# Side-chain replacements in a minibinder against FAD:protein FMN transferase

The target is FAD:protein FMN transferase from Gilliamella apicola, possibly a single domain of it: MGFKDANIPTTNSLQACLNLINPYNVHLRNDEQTIYLSKKGVEINLGGNVLNIGCSPIHDKGYWSVGIQNPSKTRGNIISVLMVKNVSVVTSGIYERCFKVDNKIFHHLFDTNTGMLINTNIASVTIIANKSIDAEVWSTAGFQSSVEKAIDYLSKQKNIEFVVIDNCGKHYYSKGLIKKINIFIF

The starting minibinder has 66 residues: MIRIRPRGEDGSIIDEYLIPTREGLTIRVRSITVERDDETDTISILIIFEYSDGTTATLDAVFNLN

Co-folded model of the target and the binder:
């Protein structure tokens, strides 16, 4: 016998739903994968996972421009730009964590007590770190049930800076980010 | 397949790598490591990709800057 709440599938049904979705859990898609090589520096951009080393040969101050995906639009549409050097930048978006059943879109987050989907007001988490694995780990771990909880959790980590974007497009920054990194919002 | 095409300073594509997609699995970047060797004037790139079943694929490449 399944759940008493008819709108949420049983555990086996949840597994079937997850197996049926488009690969929204994929951080990589067959598009916009770049590696840029120069004597001054290197930039690798793999589906929102960016690492740059050294200086951009294009910008006369040597900064790399790294776009943050607009979480309410299709890939390739940015909402803001970070000017950075020698960092990894990883963005995890709610749009990469959804699945679709019967024209309804569901998130990864479930309330373990009720089996009901829970909404978060976080649309994306962007982490800036010196090491790629740290940026990847914290972009995922920063996806909490609310922006407030994400800020509290991420602010305890000394080796990262962050940008959290809510479902209305509002940006929330780590305290050290503005001192270190120019950000331009569109 | 996921296609990765490194580009040089002039914007030209200098190589191409194909990372397989697998049925029923998603793929993400686990880590990117870049090392520059000033003695050989080369750049070494190691990218570890992780499929949703925990298995991995790797791009391991060396580029000459000369």
């Amino acid at each position: 016998m399944g759940f008493k709440d008819a709108n949420i599938p049983t555990t086996n049904s949840l597994q079937a739903c997850l197996n049926l979705i488009n690969p929204y859990n994929v951080h990589l898609r067959n598009d916009e994968q770049t590696i840029y090589l120069s004597k001054k520096g290197v930039e690798i951009n793999l589906g929102g996972n960016v690492l740059n080393i050294g200086c951009s040969p294009i910008h006369d101050k040597g900064y790399w421009s790294v776009g943050i995906q607009n979480p309410s639009k299709t890939r390739g549409n940015i909402i803001s730009v970070l000017m950075v050097k020698n960092v990894s930048v990883v963005t995890s978006g709610i749009y990469e964590r959804c699945f679709k059943v019967d024209n309804k879109i569901f998130h990864h987050l479930f309330d373990t007590n009720t089996g009901m989907l829970i909404n978060t007001n976080i649309a994306s988490v962007t982490i800036i770190a010196n090491k790629s694995i740290d940026a990847e780990v914290w972009s995922t771990a920063g996806f909490q049930s609310s922006v407030e909880k994400a800020i509290d959790y991420l602010s305890k980590q000394k080796n990262i800076e962050f940008v959290v974007i809510d479902n209305c497009g509002k940006h929330y920054y780590s305290k050290g980010l503005i001192k270190k990194i120019n950000i331009f919002i569109f | 397949m996921i296609r990765i095409r490194p580009r040089g300073e002039d914007g030209s594509i200098i190589d191409e790598y194909l990372i397989p997609t697998r049925e029923g699995l998603t793929i993400r970047v686990r880590s990117i490591t870049v090392e520059r060797d000033d003695e050989t004037d080369t750049i070494s790139i190691l990218i570890i990709f992780e499929y949703s079943d925990g298995t991995t694929a790797t791009l391991d490449a060396v580029f000459n800057l000369n």

The site is built mainly from strands. The binder's first strand pairs with the target backbone at Ile35 and Leu37, while its third and fourth strands cover a hydrophobic surface formed by target Val42, Ile44, Leu46, Leu51 and Ile53. Alongside lie the target's helical residues Ser132, Ile133 and Glu136. All structures and binding effects described here are computed estimates that await experimental confirmation.

Each trial modifies the template, meaning the best design so far, and is compared with it.

## Trial 1: serine 31 to asparagine

Binder Ser31, on the third strand, rests against target Ile133. With asparagine here, predicted affinity is much higher, and the variant becomes the template. Asn31 keeps the packing and adds a hydrogen bond to the backbone of Ile133, probably because its longer side chain reaches where serine cannot.

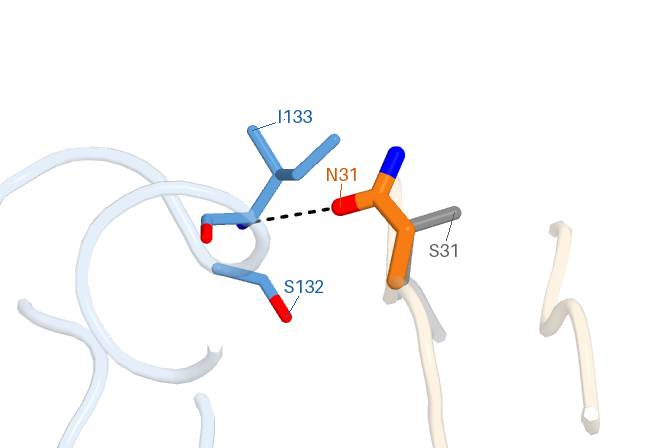
Serine 31 to asparagine beside target Ser132 and Ile133, with the old side chain gray, the new one orange and target residues blue. Dashes in these pictures mark polar contacts in a single prediction; some don't hold up in repeat predictions, and the text doesn't count them.

## Trial 2: arginine 3 to tyrosine, arginine 30 to aspartate

Binder Arg3, on the first strand, makes a backbone hydrogen bond to target Asn30; binder Arg30, on the third, grazes target Ile133, Glu136 and Val137. The pair is expected to hurt binding badly and is discarded. The pose shifts, Tyr3 loses the hydrogen bond, and Asp30 only brushes Ile133. A negative charge near Glu136 may contribute, but the replacements cannot be separated.

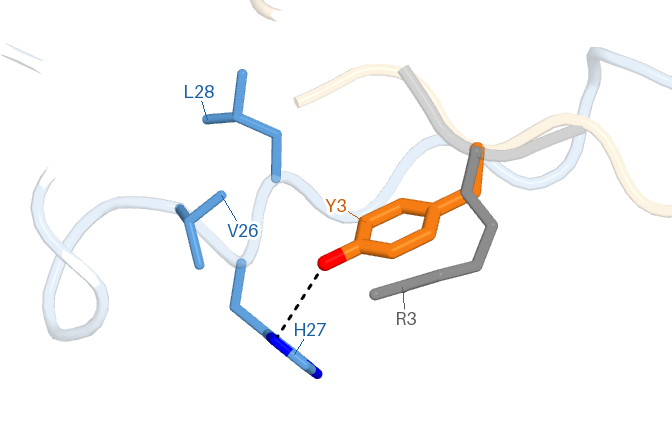
Arginine 3 to tyrosine near target Val26, His27 and Leu28, with the old binder laid onto the new pose.

## Trial 3: asparagine 31 to aspartate, isoleucine 43 to leucine

Binder Asn31 bonds to the backbone of target Ile133, and Ile43, on the fourth strand, contacts target Val42. This variant is expected to be a far weaker binder, so the template stands. Both new residues keep those contacts, although binder Leu65 loses target Ser38 and Lys39. The contacts do little to explain so large a drop.

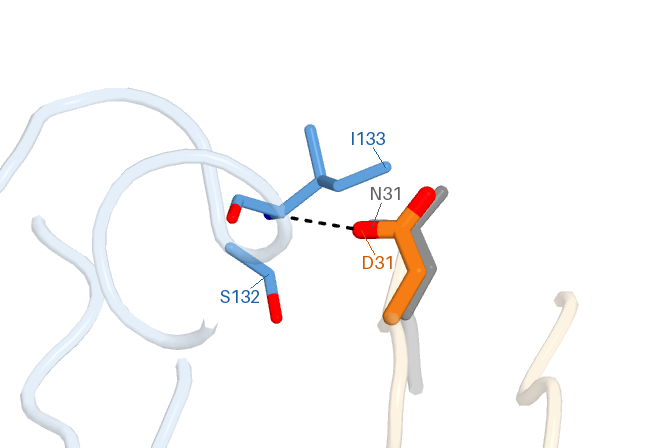
Asparagine 31 to aspartate beside target Ser132 and Ile133.

## Trial 4: isoleucine 14 to valine, isoleucine 43 to threonine

Binder Ile14, on the second strand, lightly touches target Leu37, while Ile43 sits against target Val42. The replacements are predicted to be strongly deleterious and are dropped. Val14 remains marginal, and Thr43 only skims Leu37 and Val42. A smaller, polar residue at position 43 probably covers this hydrophobic patch poorly.

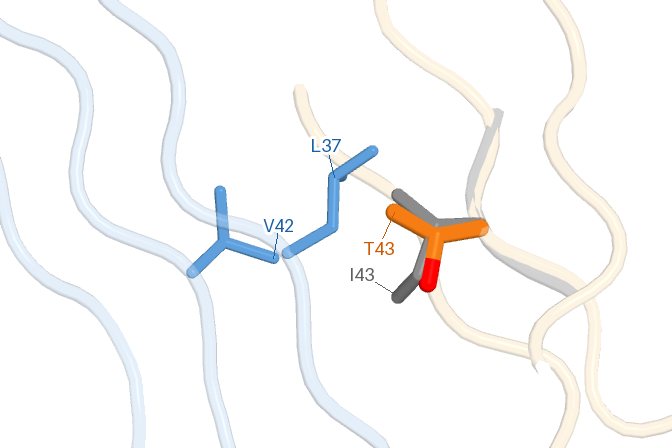
Isoleucine 43 to threonine near target Leu37 and Val42, with the old binder laid onto the new pose.

## Trial 5: isoleucine 2 to aspartate, isoleucine 45 to valine

Binder Ile2, on the first strand, meets target Leu28, and Ile45, on the fourth, meets target Ile44. Predicted affinity is much lower, and the template is retained. The variant cannot be placed reliably on the target, so its contacts are unknown. Adding charge at one hydrophobic contact while shrinking another is a plausible cause.

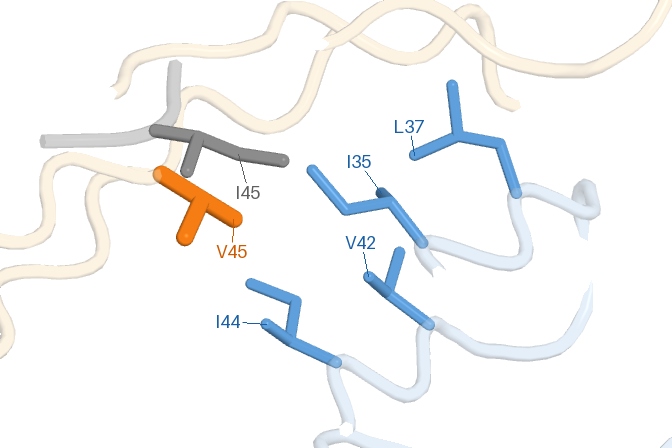
Isoleucine 45 to valine near target Ile35, Leu37, Val42 and Ile44, with the variant laid onto the earlier pose.

## Trial 6: arginine 36 to glutamine

Binder Arg36, on the third strand, lies against target Lys39 and hydrogen-bonds to its backbone. Glutamine is predicted to impair binding and is not kept. Gln36 scarcely reaches Lys39, which suggests that the bond depends on arginine's length.

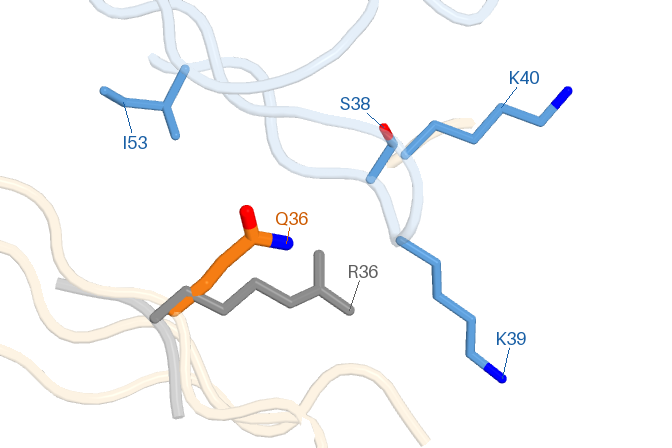
Arginine 36 to glutamine near target Ser38, Lys39, Lys40 and Ile53.

## Trial 7: proline 6 to valine, valine 29 to alanine

Binder Pro6, on the first strand, contacts target Ile35; Val29, on the third, contacts target Leu46 and Asn49. Together the replacements are expected to help, and both enter the template. Val6 touches Ile35 and Leu37, Ala29 meets target Glu136, and binder Arg5 gains backbone hydrogen bonds with target Gln33 and Ile35. Binder Asn31 loses its bond to Ile133. Valine suits a strand better than proline, which may explain the extended pairing, though neither replacement is tested alone.

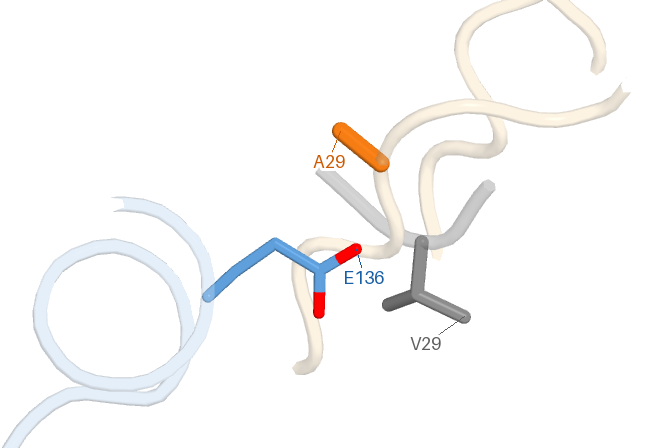
Valine 29 to alanine near target Glu136, with the old binder laid onto the new pose.

## Trial 8: arginine 5 to tyrosine, valine 6 to phenylalanine

Besides its backbone pairing, binder Arg5 forms a salt bridge with target Glu32, and Val6 touches target Ile35 and Leu37. The aromatic pair is predicted to impair binding severely and is rejected. The pairing survives, but Tyr5 merely rests on Glu32 and Phe6 loses Leu37. Either loss could contribute.

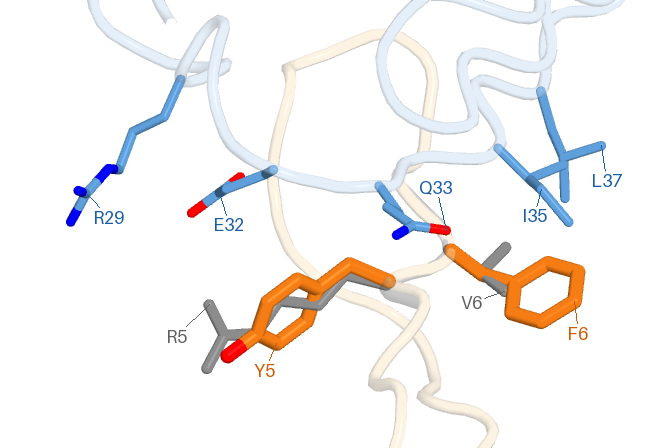
Arginine 5 to tyrosine and valine 6 to phenylalanine near target Glu32, Gln33, Ile35 and Leu37.

## Trial 9: isoleucine 47 to methionine, phenylalanine 63 to leucine

Binder Ile47, on the fourth strand, covers target Leu46, and Phe63, on the fifth, covers target Leu37. A weaker binder is expected, leaving the template unchanged. Met47 additionally reaches target Ile35 and Ile44, and Leu63 retains Leu37. However, binder Glu9 loses backbone hydrogen bonds to target Tyr36 and Leu37, which may outweigh the added packing.

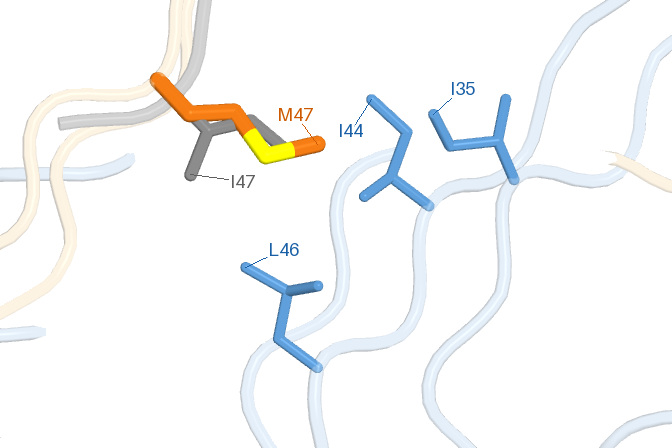
Isoleucine 47 to methionine near target Ile35, Ile44 and Leu46.

## Trial 10: glutamate 9 to histidine, valine 34 to isoleucine

Binder Glu9, in a loop, makes backbone hydrogen bonds to target Tyr24, Tyr36 and Leu37 and touches Ser38 and Pro57. Binder Val34, on the third strand, contacts target Leu51 and Ile53. The combination is predicted to be neutral and is not adopted. His9 loses Tyr24 and Pro57, while Ile34 adds target Val42 and Ile44, so gains and losses may cancel.

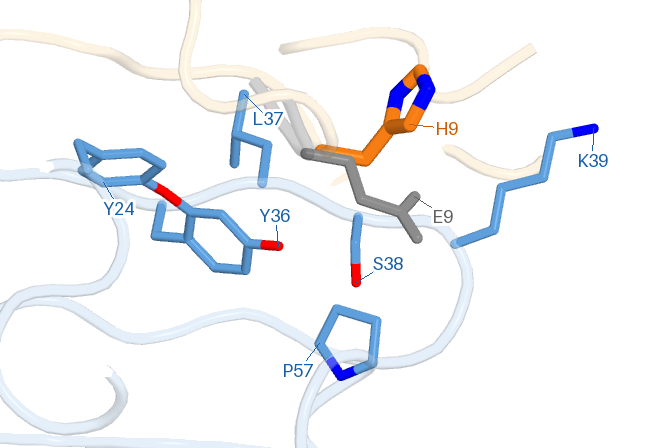
Glutamate 9 to histidine near target Tyr24, Tyr36, Leu37, Ser38 and Pro57.

## Trial 11: methionine 1 to proline, alanine 29 to valine

The binder's terminal Met1 has no stable target contact, and Ala29 touches target Glu136. These replacements are predicted to improve binding, and both are carried forward. Pro1 also lacks stable contact, whereas Val29 regains target Leu46 and Asn49, and binder Asn31 recovers its bond to Ile133. Valine is the likelier contributor, which would suggest that the gain in trial 7 comes from Val6.

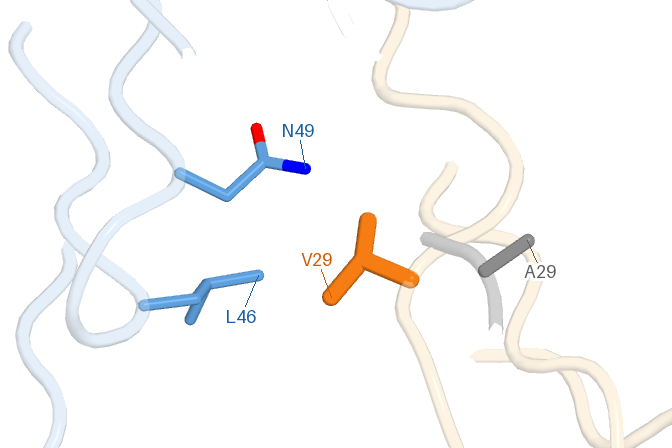
Alanine 29 to valine near target Leu46 and Asn49, with the old binder laid onto the new pose.

## Trial 12: aspartate 10 to glutamate

Binder Asp10 is a loop residue without persistent target contact. Predicted affinity is essentially unchanged, and the template keeps aspartate. Glu10 just grazes target Tyr24, apparently too lightly to matter.

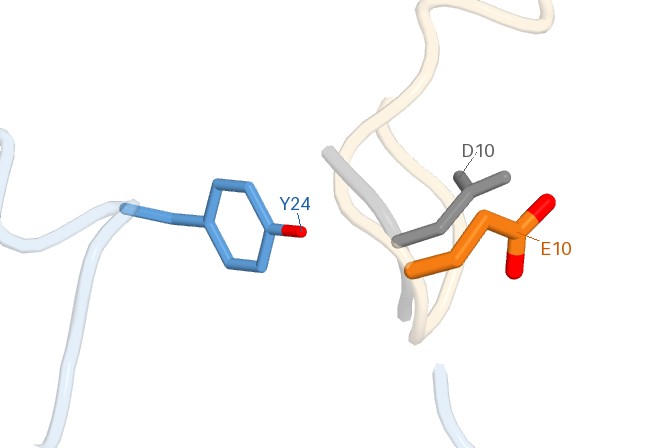
Aspartate 10 to glutamate near target Tyr24.

## Trial 13: glutamate 9 to asparagine, phenylalanine 63 to glutamate

Binder Glu9 pairs with the backbone of target Leu37 and touches Ser38 and Pro57; binder Phe63 also contacts Leu37. The variant is expected to bind far more weakly and is set aside. The pose shifts, Asn9 keeps only Ser38, and Glu63 lies against Leu37. Lost backbone pairing and a carboxylate on a hydrophobic side chain are both plausible costs.

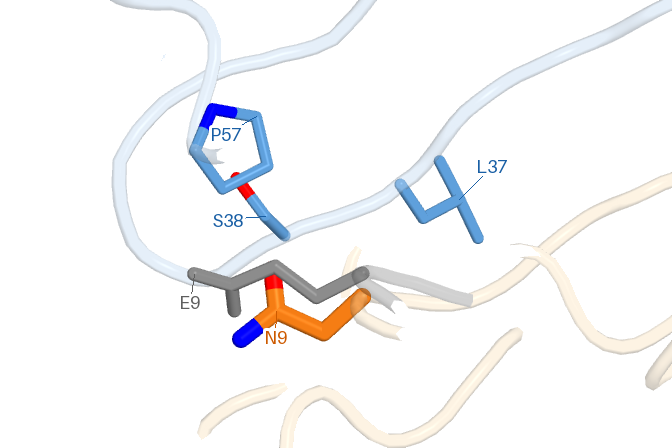
Glutamate 9 to asparagine near target Leu37, Ser38 and Pro57, with the old binder laid onto the new pose.

## Trial 14: valine 6 to methionine, arginine 7 to tyrosine

Binder Val6 touches target Ile35 and Leu37. Its neighbor Arg7 pairs with their backbones, contacts target Thr34 and forms a salt bridge with Glu32. The change is expected to hurt, and the template stays. Met6 loses Leu37, and Tyr7 trades the salt bridge for a hydrogen bond. As in trial 8, the cost may lie in charge pairing, in the fit at position 6, or in both.

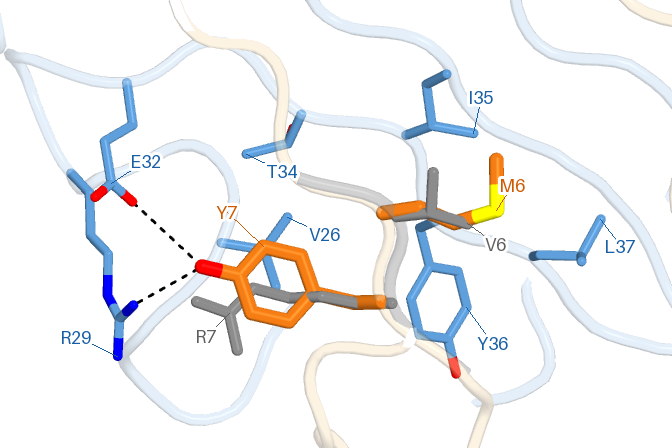
Arginine 7 to tyrosine and valine 6 to methionine near target Glu32, Thr34, Ile35 and Leu37.

## Trial 15: isoleucine 32 to methionine, isoleucine 45 to glycine

Binder Ile32, on the third strand, contacts target Ile44, Leu46 and Leu51 and makes a backbone hydrogen bond to Ser132. Binder Ile45 covers target Ile35 and Ile44. Predicted affinity falls sharply, so neither replacement is kept. Met32 exchanges Leu46 for target Asn49 and Val50, and Gly45 makes no stable contact. Glycine probably leaves a cavity and loosens the strand.

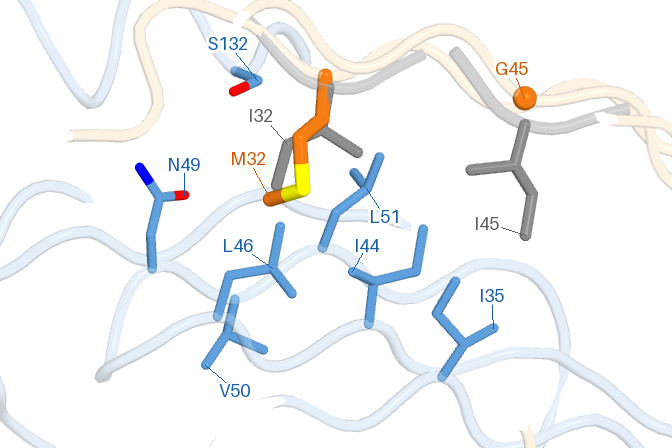
Isoleucine 32 to methionine and isoleucine 45 to glycine near target Ile35, Ile44, Leu46 and Leu51.

## Trial 16: asparagine 31 to aspartate, isoleucine 43 to leucine

The replacements of trial 3 recur on the current template, where Asn31 still bonds to target Ile133 and Ile43 contacts target Val42. Here they are predicted to be roughly neutral, and they are not adopted. Both contacts persist, while binder Val34 loses target Leu51. The contrast with trial 3, unexplained by the local contacts, may reflect the changed background or variability in the prediction.

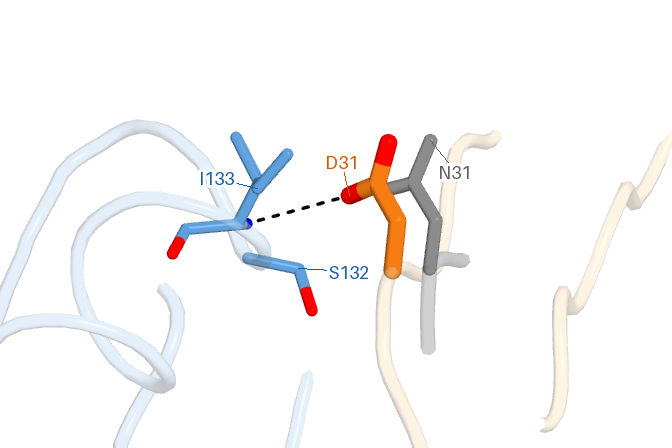
Asparagine 31 to aspartate beside target Ser132 and Ile133.

## The final design

The best design is the template from trial 11: PIRIRVRGEDGSIIDEYLIPTREGLTIRVRNITVERDDETDTISILIIFEYSDGTTATLDAVFNLN

It carries methionine 1 to proline, proline 6 to valine and serine 31 to asparagine. It is expected to be a much stronger binder than the start, and its interface is predicted with confidence.

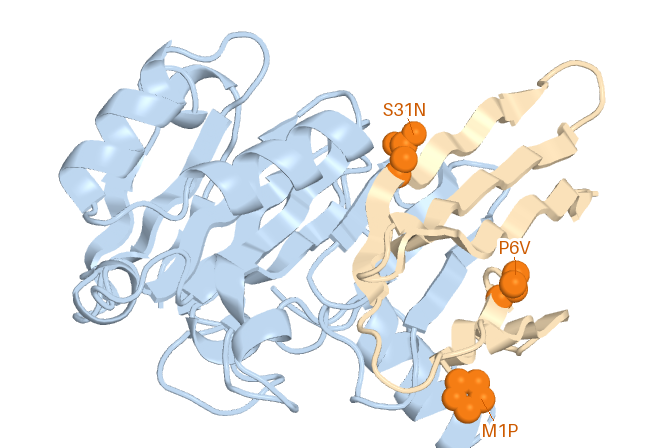
The final complex, with the target pale blue, the binder pale orange and side chains that differ from the start as orange spheres.

## What this target wants from a binder

The predictions favor backbone pairing from binder positions 5, 7 and 9 to target Gln33, Ile35 and Leu37, with valine at position 6 and arginines at 5 and 7 facing target Glu32. They favor branched hydrophobic residues at binder positions 29, 32, 34, 43, 45 and 47 over the target's nonpolar strands, with Phe63 on target Leu37. At the edges, binder Asn31 and Arg36 reach the target backbone at Ile133 and Lys39, and each is supported by a single replacement. Binder Arg28 forms a salt bridge with target Glu136 but is never varied.

The predictions disfavor shortening Arg36. Judging from paired replacements only, they also disfavor shrinking positions 43 and 45, placing charge on hydrophobic contacts, enlarging position 6, and exchanging the first-strand arginines for tyrosine.